Designing a minibinder for bacterial Mg-chelatase subunit ChlD

Target sequence: MARSSRPLTLLPAALLLGATPAMAERVGVMVLDASGSMWNRVEGDVTRIEVAREVIDEYLQGRDPEVPLSVLAYGHNRRGDCGDIEVIAAMERQDAATLASRIRALNPQGMTPIAESLRLAAEQIPRTAEAADIILVTDGLETCDGDPCAAAARLAEQGLAIRAHVVGFGLTDSEIQQLSCVTEQTGGELFQTHSGAELASALNQVEQVAAASVAEPEPEPEPEPPAPS

Starting binder sequence: QKKEPTLQTLKDLVNYAFYLLEQGFPSLKAVLEDPEFKKKQESFGRDGILEDYVEELKESDDPDDQELYEEFQEKYNQ

Predicted complex (target, then binder):
Amino acid sequence: MARSSRPLTLLPAALLLGATPAMAERVGVMVLDASGSMWNRVEGDVTRIEVAREVIDEYLQGRDPEVPLSVLAYGHNRRGDCGDIEVIAAMERQDAATLASRIRALNPQGMTPIAESLRLAAEQIPRTAEAADIILVTDGLETCDGDPCAAAARLAEQGLAIRAHVVGFGLTDSEIQQLSCVTEQTGGELFQTHSGAELASALNQVEQVAAASVAEPEPEPEPEPPAPS
Amino acid sequence: QKKEPTLQTLKDLVNYAFYLLEQGFPSLKAVLEDPEFKKKQESFGRDGILEDYVEELKESDDPDDQELYEEFQEKYNQ
Repeated sequence: MARSSRPLTLLPAALLLGATPAMAERVGVMVLDASGSMWNRVEGDVTRIEVAREVIDEYLQGRDPEVPLSVLAYGHNRRGDCGDIEVIAAMERQDAATLASRIRALNPQGMTPIAESLRLAAEQIPRTAEAADIILVTDGLETCDGDPCAAAARLAEQGLAIRAHVVGFGLTDSEIQQLSCVTEQTGGELFQTHSGAELASALNQVEQVAAASVAEPEPEPEPEPPAPS
Repeated sequence: QKKEPTLQTLKDLVNYAFYLLEQGFPSLKAVLEDPEFKKKQESFGRDGILEDYVEELKESDDPDDQELYEEFQEKYNQ
């Protein structure tokens, strides 16, 4: 009675989809200014880079670790080199303490290639991402003959929803306004900060804005894209 | 007991000292003598860290260390 027992070969297709990776609907890219001007003082003897190290450590600890993050830094490896831009963390779910340690190790010394850094930041965004937020933390303007406005326009032309936020740290009113094109063209937020507390607040607000863009699924009666029918 | 400086601390102090020179200090000698720079070294562990590092560079066989030593000497009496 070897009833040809082929009935169990009918694996439901849903089982094959149960291993769906936790693909990020949203990703982040942080671009950190490690140029020489980060040695300027903020309060008393405390420098911009010292404040930034502490604030970014706290920001990373409070950030949702399930949202992939890539980090770029410029100006930390070489003085006078407009090509000094490095991906210090690849796009992945980060361990906050490990990433904070890498950021603390940056030694500011160099130039401020904002436009090229924005271009390279966009290259870190996987094509599978549904939305991306680039967070530029800068204490200065472009010094490498790039055009951050033109770079932001190119970000806006990609078929992916990319917002470039600018968190200015120690910039004058005139300086931060020269970066407003970056946020206006991409739908990002522009922050001017002059203290550790303001910098922390700005980074938290960017994270809230980024999270809100994917936090409101409609309460539809019908699920949408079907599982296999 | 004095605190042993890390490579990160040494790199930070080098870059900070050169930045101060670029911002208008007349020489690295003037930077090293500045009370605020000495206070910054204390915050990294003790005064005199950068001076000790320069002495180590003088004795190093590494060409990059020798280049940095020569740069310190050129700028010291500027």

All structures and outcomes here are computed predictions, and none has been tested by experiment.

1. How does K11R+F44Y, in binder helices 1 and 3, compare with the starting baseline? Prediction: The variant scores about level with it and is not kept. Arg11 rests against the target's Asn107 as Lys11 did, preserving a long, positive side chain there. Tyr44 grazes the target's Glu50, as Phe44 did, and also brushes Trp39, so the interface changes little.

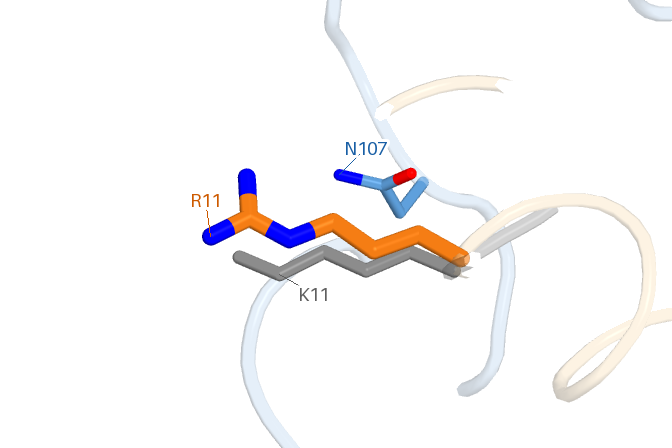
K11R beside target Asn107, with the old side chain in gray, the new one in orange and target residues in blue. Only one of the repeated predictions is pictured each time, with dashes for its possible hydrogen bonds; some don't hold up in repeat predictions, and the text doesn't count them.

2. What follows from Y19F+E22R+D64N, in helices 1 and 5? Prediction: This variant scores above the baseline and replaces it. Lacking the hydroxyl of Tyr19, Phe19 gives up a hydrogen bond to target Asn40 and contact with Gly36 and Ser37, but still lies against Trp39 and Asn40. Position 22 trades a faint contact with target Arg79 for one with Gly36. Asn64 lightly touches target Asn77 and Arg78, whereas Asp64 had no lasting partner. This comparison alone cannot divide the credit.

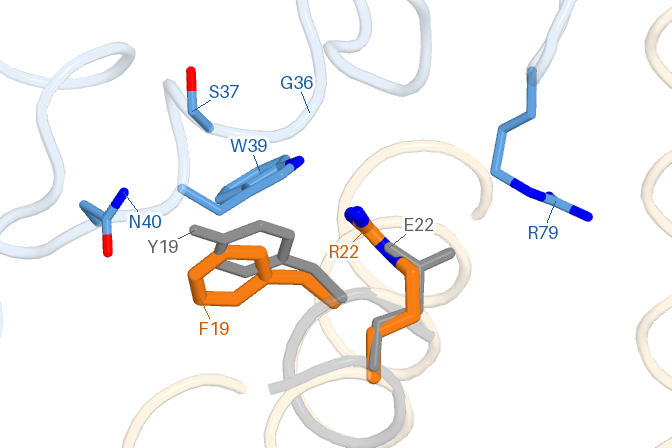
Y19F and E22R with target Gly36, Ser37, Trp39, Asn40 and Arg79.

3. What happens when N64D restores the original residue in helix 5? Prediction: The variant scores below the baseline, so Asn64 stays. The light contacts with target Asn77 and Arg78 disappear. An acid might seem suited to an arginine-bearing loop, but no salt bridge forms. The neutral amide apparently fits this edge better, which suggests that D64N contributed to the previous gain.

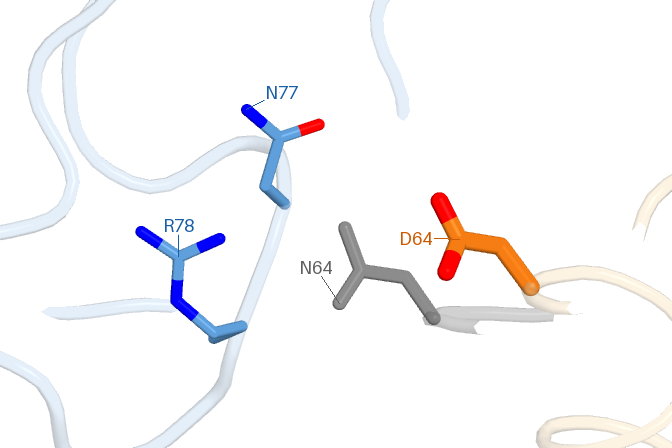
N64D near target Asn77 and Arg78.

4. How does D12A+F18M+E36N fare, in helices 1 and 3? Prediction: It scores far below the baseline and is dropped. Ala12 still touches target Trp39 but cannot make Asp12's salt bridge to Arg53 or hydrogen bond to Asn107. The binder's Lys11 also loses contact with that asparagine. Met18 takes over from Phe18 against target Arg79, while Asn36 touches target Arg41 and Asp45 without Glu36's salt bridge to Arg41. The lost polar bonds are a plausible cause, though no substitution is isolated.

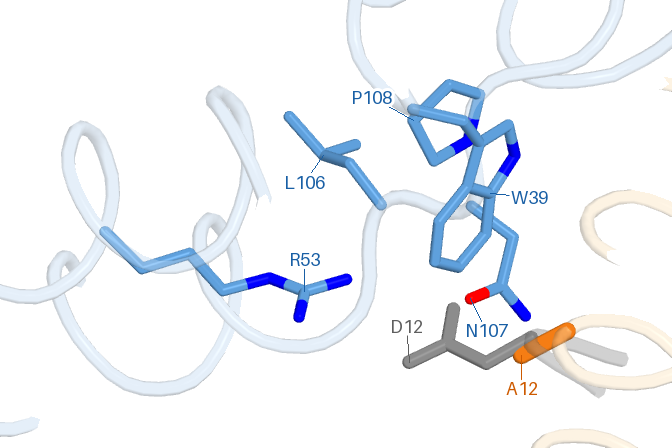
D12A with target Trp39, Arg53, Leu106, Asn107 and Pro108.

5. What does F19D do in helix 1? Prediction: The variant scores far below the baseline, with no reliable binding arrangement, and is set aside. Phe19 lay against target Trp39 and Asn40. A short, charged aspartate probably cannot replace that broad nonpolar face, and burying it beside a tryptophan would be costly.

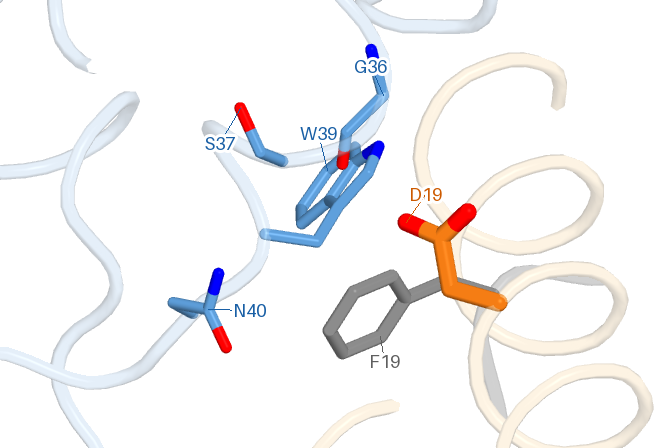
F19D laid onto the earlier design's pose, with target Gly36, Ser37, Trp39 and Asn40.

6. Where does N15S+K40S, in helices 1 and 3, leave the design? Prediction: It scores far below the baseline, which stands, and its position on the target is uncertain. Binder Asn15 had touched target Trp39 and Gln109. Binder Lys40 had formed a hydrogen bond to the backbone of target Asp45 and a salt bridge with Glu50. Serine is shorter than both and lacks lysine's charge, so either substitution could be responsible.

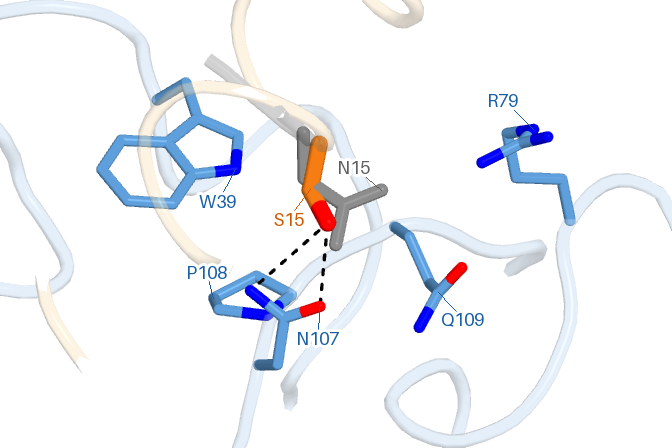
N15S with target Trp39, Arg79, Asn107, Pro108 and Gln109.

7. What is the effect of Q8N+K75F, in helices 1 and 5? Prediction: The variant scores above the baseline, and both substitutions are carried forward. Asn8 keeps Gln8's contact with target Ala105 and its backbone hydrogen bond with Asn107, and adds further hydrogen bonding to Asn107. The shorter amide seems well placed for this loop. Position 75 makes no sustained target contact with either side chain, although an indirect contribution cannot be excluded.

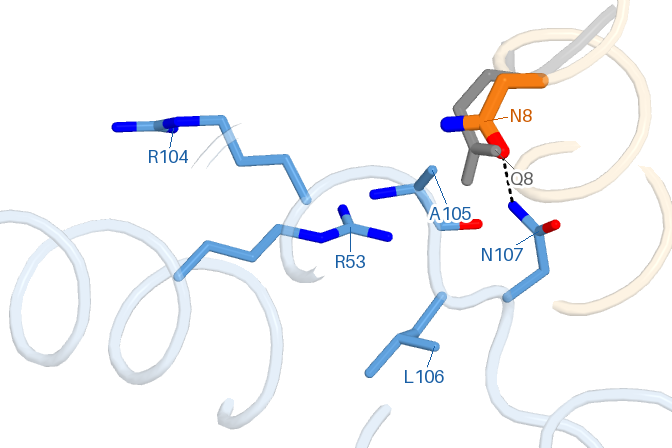
Q8N with target Arg53, Arg104, Ala105, Leu106 and Asn107.

8. How does F19I in helix 1 compare? Prediction: It scores far below the baseline and is discarded, with no dependable placement on the target. Isoleucine is hydrophobic, but its branched shape differs from the flat ring that met target Trp39 and Asn40. Taken with F19D, this suggests that shape matters here as well as nonpolar character.

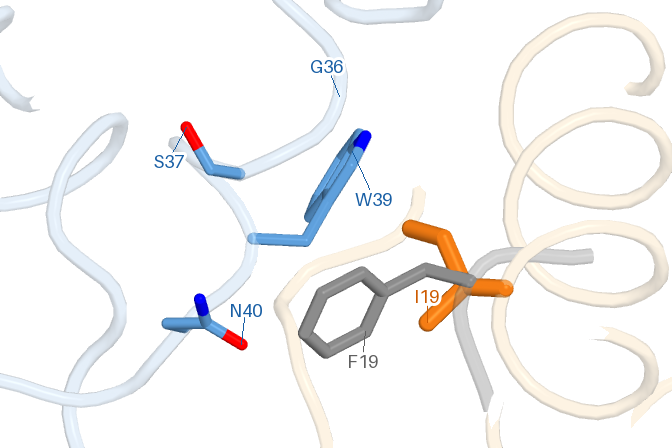
F19I with target Gly36, Ser37, Trp39 and Asn40.

9. What comes of K11Q+Y16L+K40R, in helices 1 and 3? Prediction: The variant scores below the baseline and is not adopted. Gln11 still touches target Asn107, and Leu16 still touches Trp39, though without an aromatic ring. Arg40 retains Lys40's bonds to the target's Asp45 backbone and Glu50, but brings its positive charge close to target Arg41. That repulsion may hurt, as may the changes at 11 and 16.

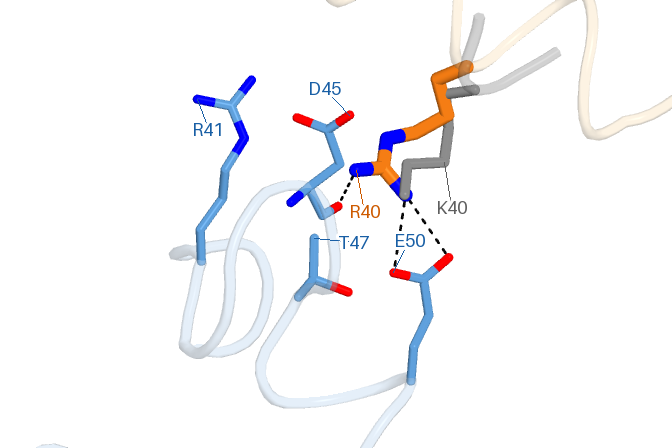
K40R with target Arg41, Asp45, Thr47 and Glu50.

10. How does N15Q+F18E+R22Y, all in helix 1, turn out? Prediction: This combination scores far below the baseline, settles into no trustworthy arrangement and is dropped. Asn15 had hydrogen bonded to target Arg79 and nestled against Pro108 and Gln109, Phe18 had leaned on Arg79, and Arg22 had no stable partner. The longer glutamine may fit poorly, or glutamate may be a poor replacement for the ring despite complementing the arginine's charge.

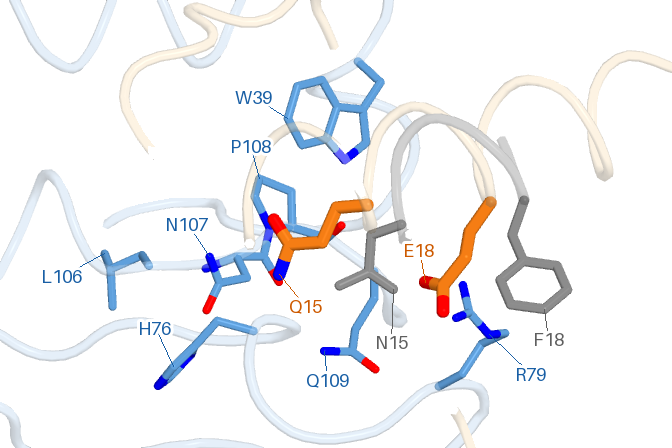
N15Q and F18E laid onto the earlier design's pose, with target Trp39, His76, Arg79, Leu106, Asn107, Pro108 and Gln109.

11. What happens when F19Y returns tyrosine to helix 1? Prediction: The variant scores far below the baseline and cannot be placed with confidence, so Phe19 remains. The only addition to the ring that lay against target Trp39 and Asn40 is a hydroxyl. Yet Tyr19 hydrogen bonded to Asn40 in the starting design, so its effect seems to depend on the rest of the binder. The contacts do not explain so large a drop.

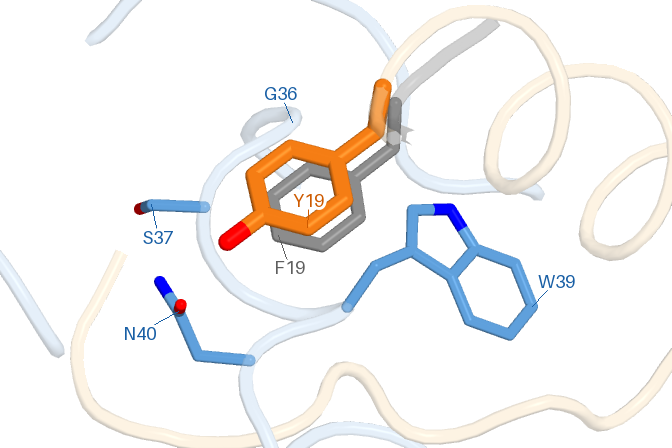
F19Y laid onto the earlier design's pose, with target Gly36, Ser37, Trp39 and Asn40.

12. How does D12N+F19Y+L68M fare, in helices 1 and 5? Prediction: It scores far below the baseline, again without a reliable binding arrangement, and is not kept. Asn12 lacks the charge that Asp12 paired with target Arg53, and Leu68 had only skimmed target Arg79. Since F19Y alone causes a large drop, this variant says little about the other substitutions.

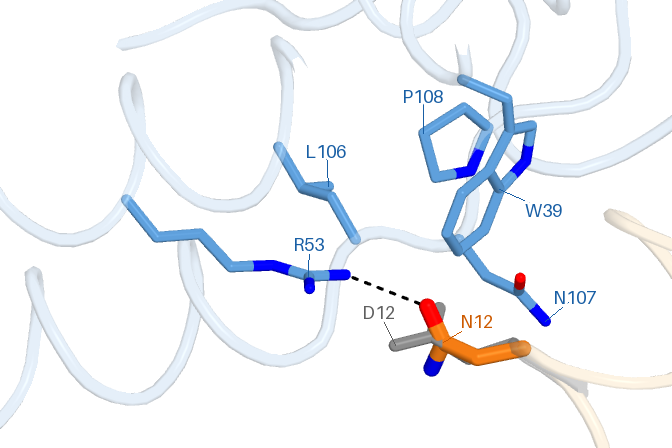
D12N with target Trp39, Arg53, Leu106, Asn107 and Pro108.

13. What does D12E+L68G do, in helices 1 and 5? Prediction: The variant scores far below the baseline and is set aside, its placement unresolved. Glutamate keeps the charge, but its extra length may disturb the fit Asp12 had among target Trp39, Arg53 and Asn107. Glycine removes Leu68's faint contact with target Arg79 and tends to destabilize helices. Either could account for the result.

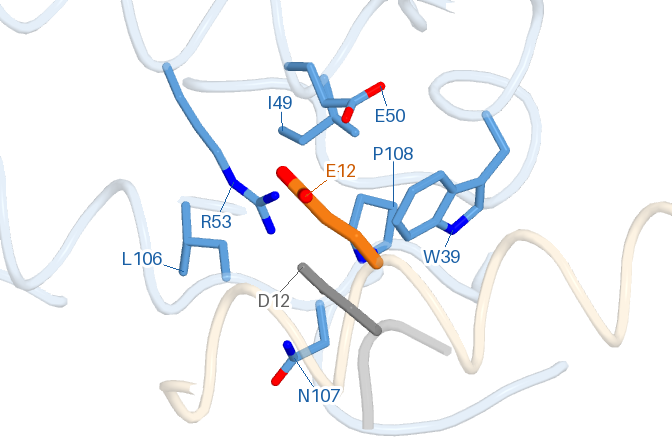
D12E laid onto the earlier design's pose, with target Trp39, Ile49, Glu50, Arg53, Leu106, Asn107 and Pro108.

14. What follows from N8Q+N64D, in helices 1 and 5? Prediction: The pair scores below the baseline, so both asparagines stay. Gln8 hydrogen bonds to the backbone of target Arg104 but loses Asn8's contacts with Ala105 and Asn107. Asp64 grazes target Asn77 and no longer reaches Arg78. N64D was already unfavorable alone, so the cost of N8Q remains uncertain.

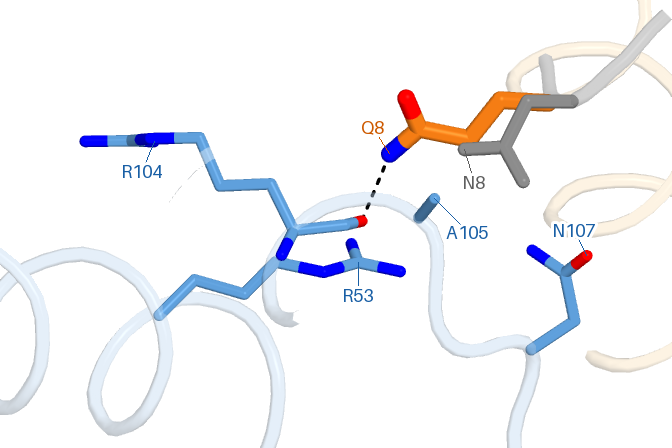
N8Q with target Arg53, Arg104, Ala105 and Asn107.

15. What is the effect of R46L, in a binder loop? Prediction: The variant scores above the baseline and takes its place. Neither arginine nor leucine makes lasting contact with the target, so the contacts do not explain the gain. An effect on the binder's own fold or overall charge is possible.

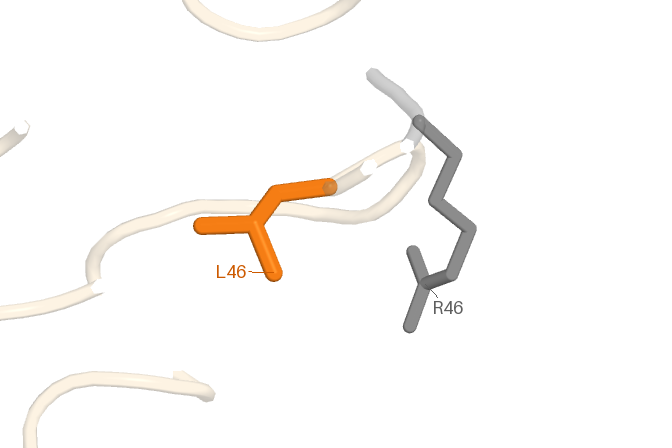
R46L, with no target residue close enough to be drawn.

16. How does F18I+R22Y+E36D, in helices 1 and 3, compare? Prediction: It scores far below the baseline and is dropped. Ile18 still touches target Arg79. Tyr22 removes Arg22's like-charge approach to that arginine but finds no partner. The shorter Asp36 escapes Glu36's proximity to target Asp45 but loses the salt bridge with Arg41. The binder also shifts, bringing its Asn15 against target Trp39 and its Phe25 against Gly36. Meanwhile, binder Lys40 loses its bonds to Asp45 and Glu50, and binder Glu71 its salt bridge with Arg79. These losses probably outweigh the relieved repulsion, though no single substitution can be blamed.

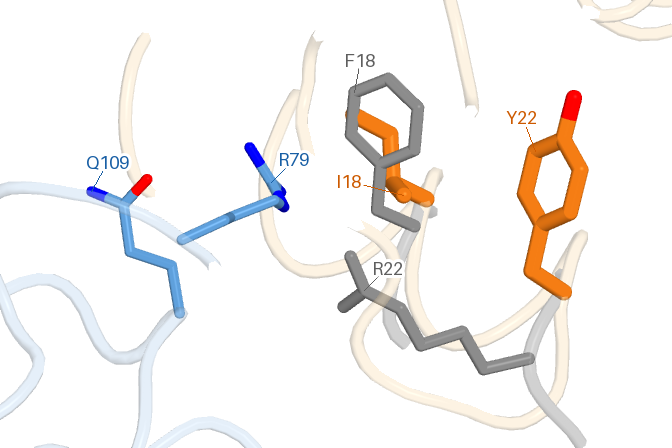
F18I and R22Y with target Arg79 and Gln109.

The best design overall is variant 15, which carries Q8N+Y19F+E22R+R46L+D64N+K75F. It scores far above the starting design, and its predicted interface is confident.

Final binder sequence: QKKEPTLNTLKDLVNYAFFLLRQGFPSLKAVLEDPEFKKKQESFGLDGILEDYVEELKESDDPNDQELYEEFQEFYNQ

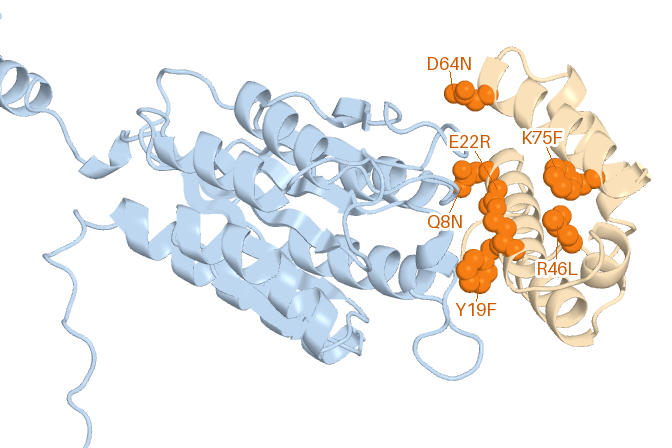
The whole final complex, with the target in pale blue, the binder in pale orange and the side chains that differ from the start as orange spheres.

The predictions favor a binder whose first helix presents aromatic rings and short polar side chains. Phenylalanine at 19, against target Trp39 and Asn40, is the clearest preference. Binder Tyr16 also meets Trp39, and Phe18 meets Arg79. Binder Asp12 pairs with target Arg53 and joins Asn8 and Lys11 in hydrogen bonding to Asn107, while Asn15 bonds to Arg79 and fits against Pro108 and Gln109. The evidence for these other positions comes from combined substitutions and is less certain.

Around that helix, the predictions favor complementary charges: binder Glu36 with target Arg41, Lys39 with Asp45, Lys40 with Glu50, and Glu71 with Arg79. They also favor neutral asparagine at 64, beside target Asn77, and leucine at 46, away from the interface. They advise against aspartate, isoleucine or tyrosine at 19 and aspartate at 64. Changes to the length or charge of residues 12, 15, 36 and 40 also call for caution, since every variant containing one scores below its baseline.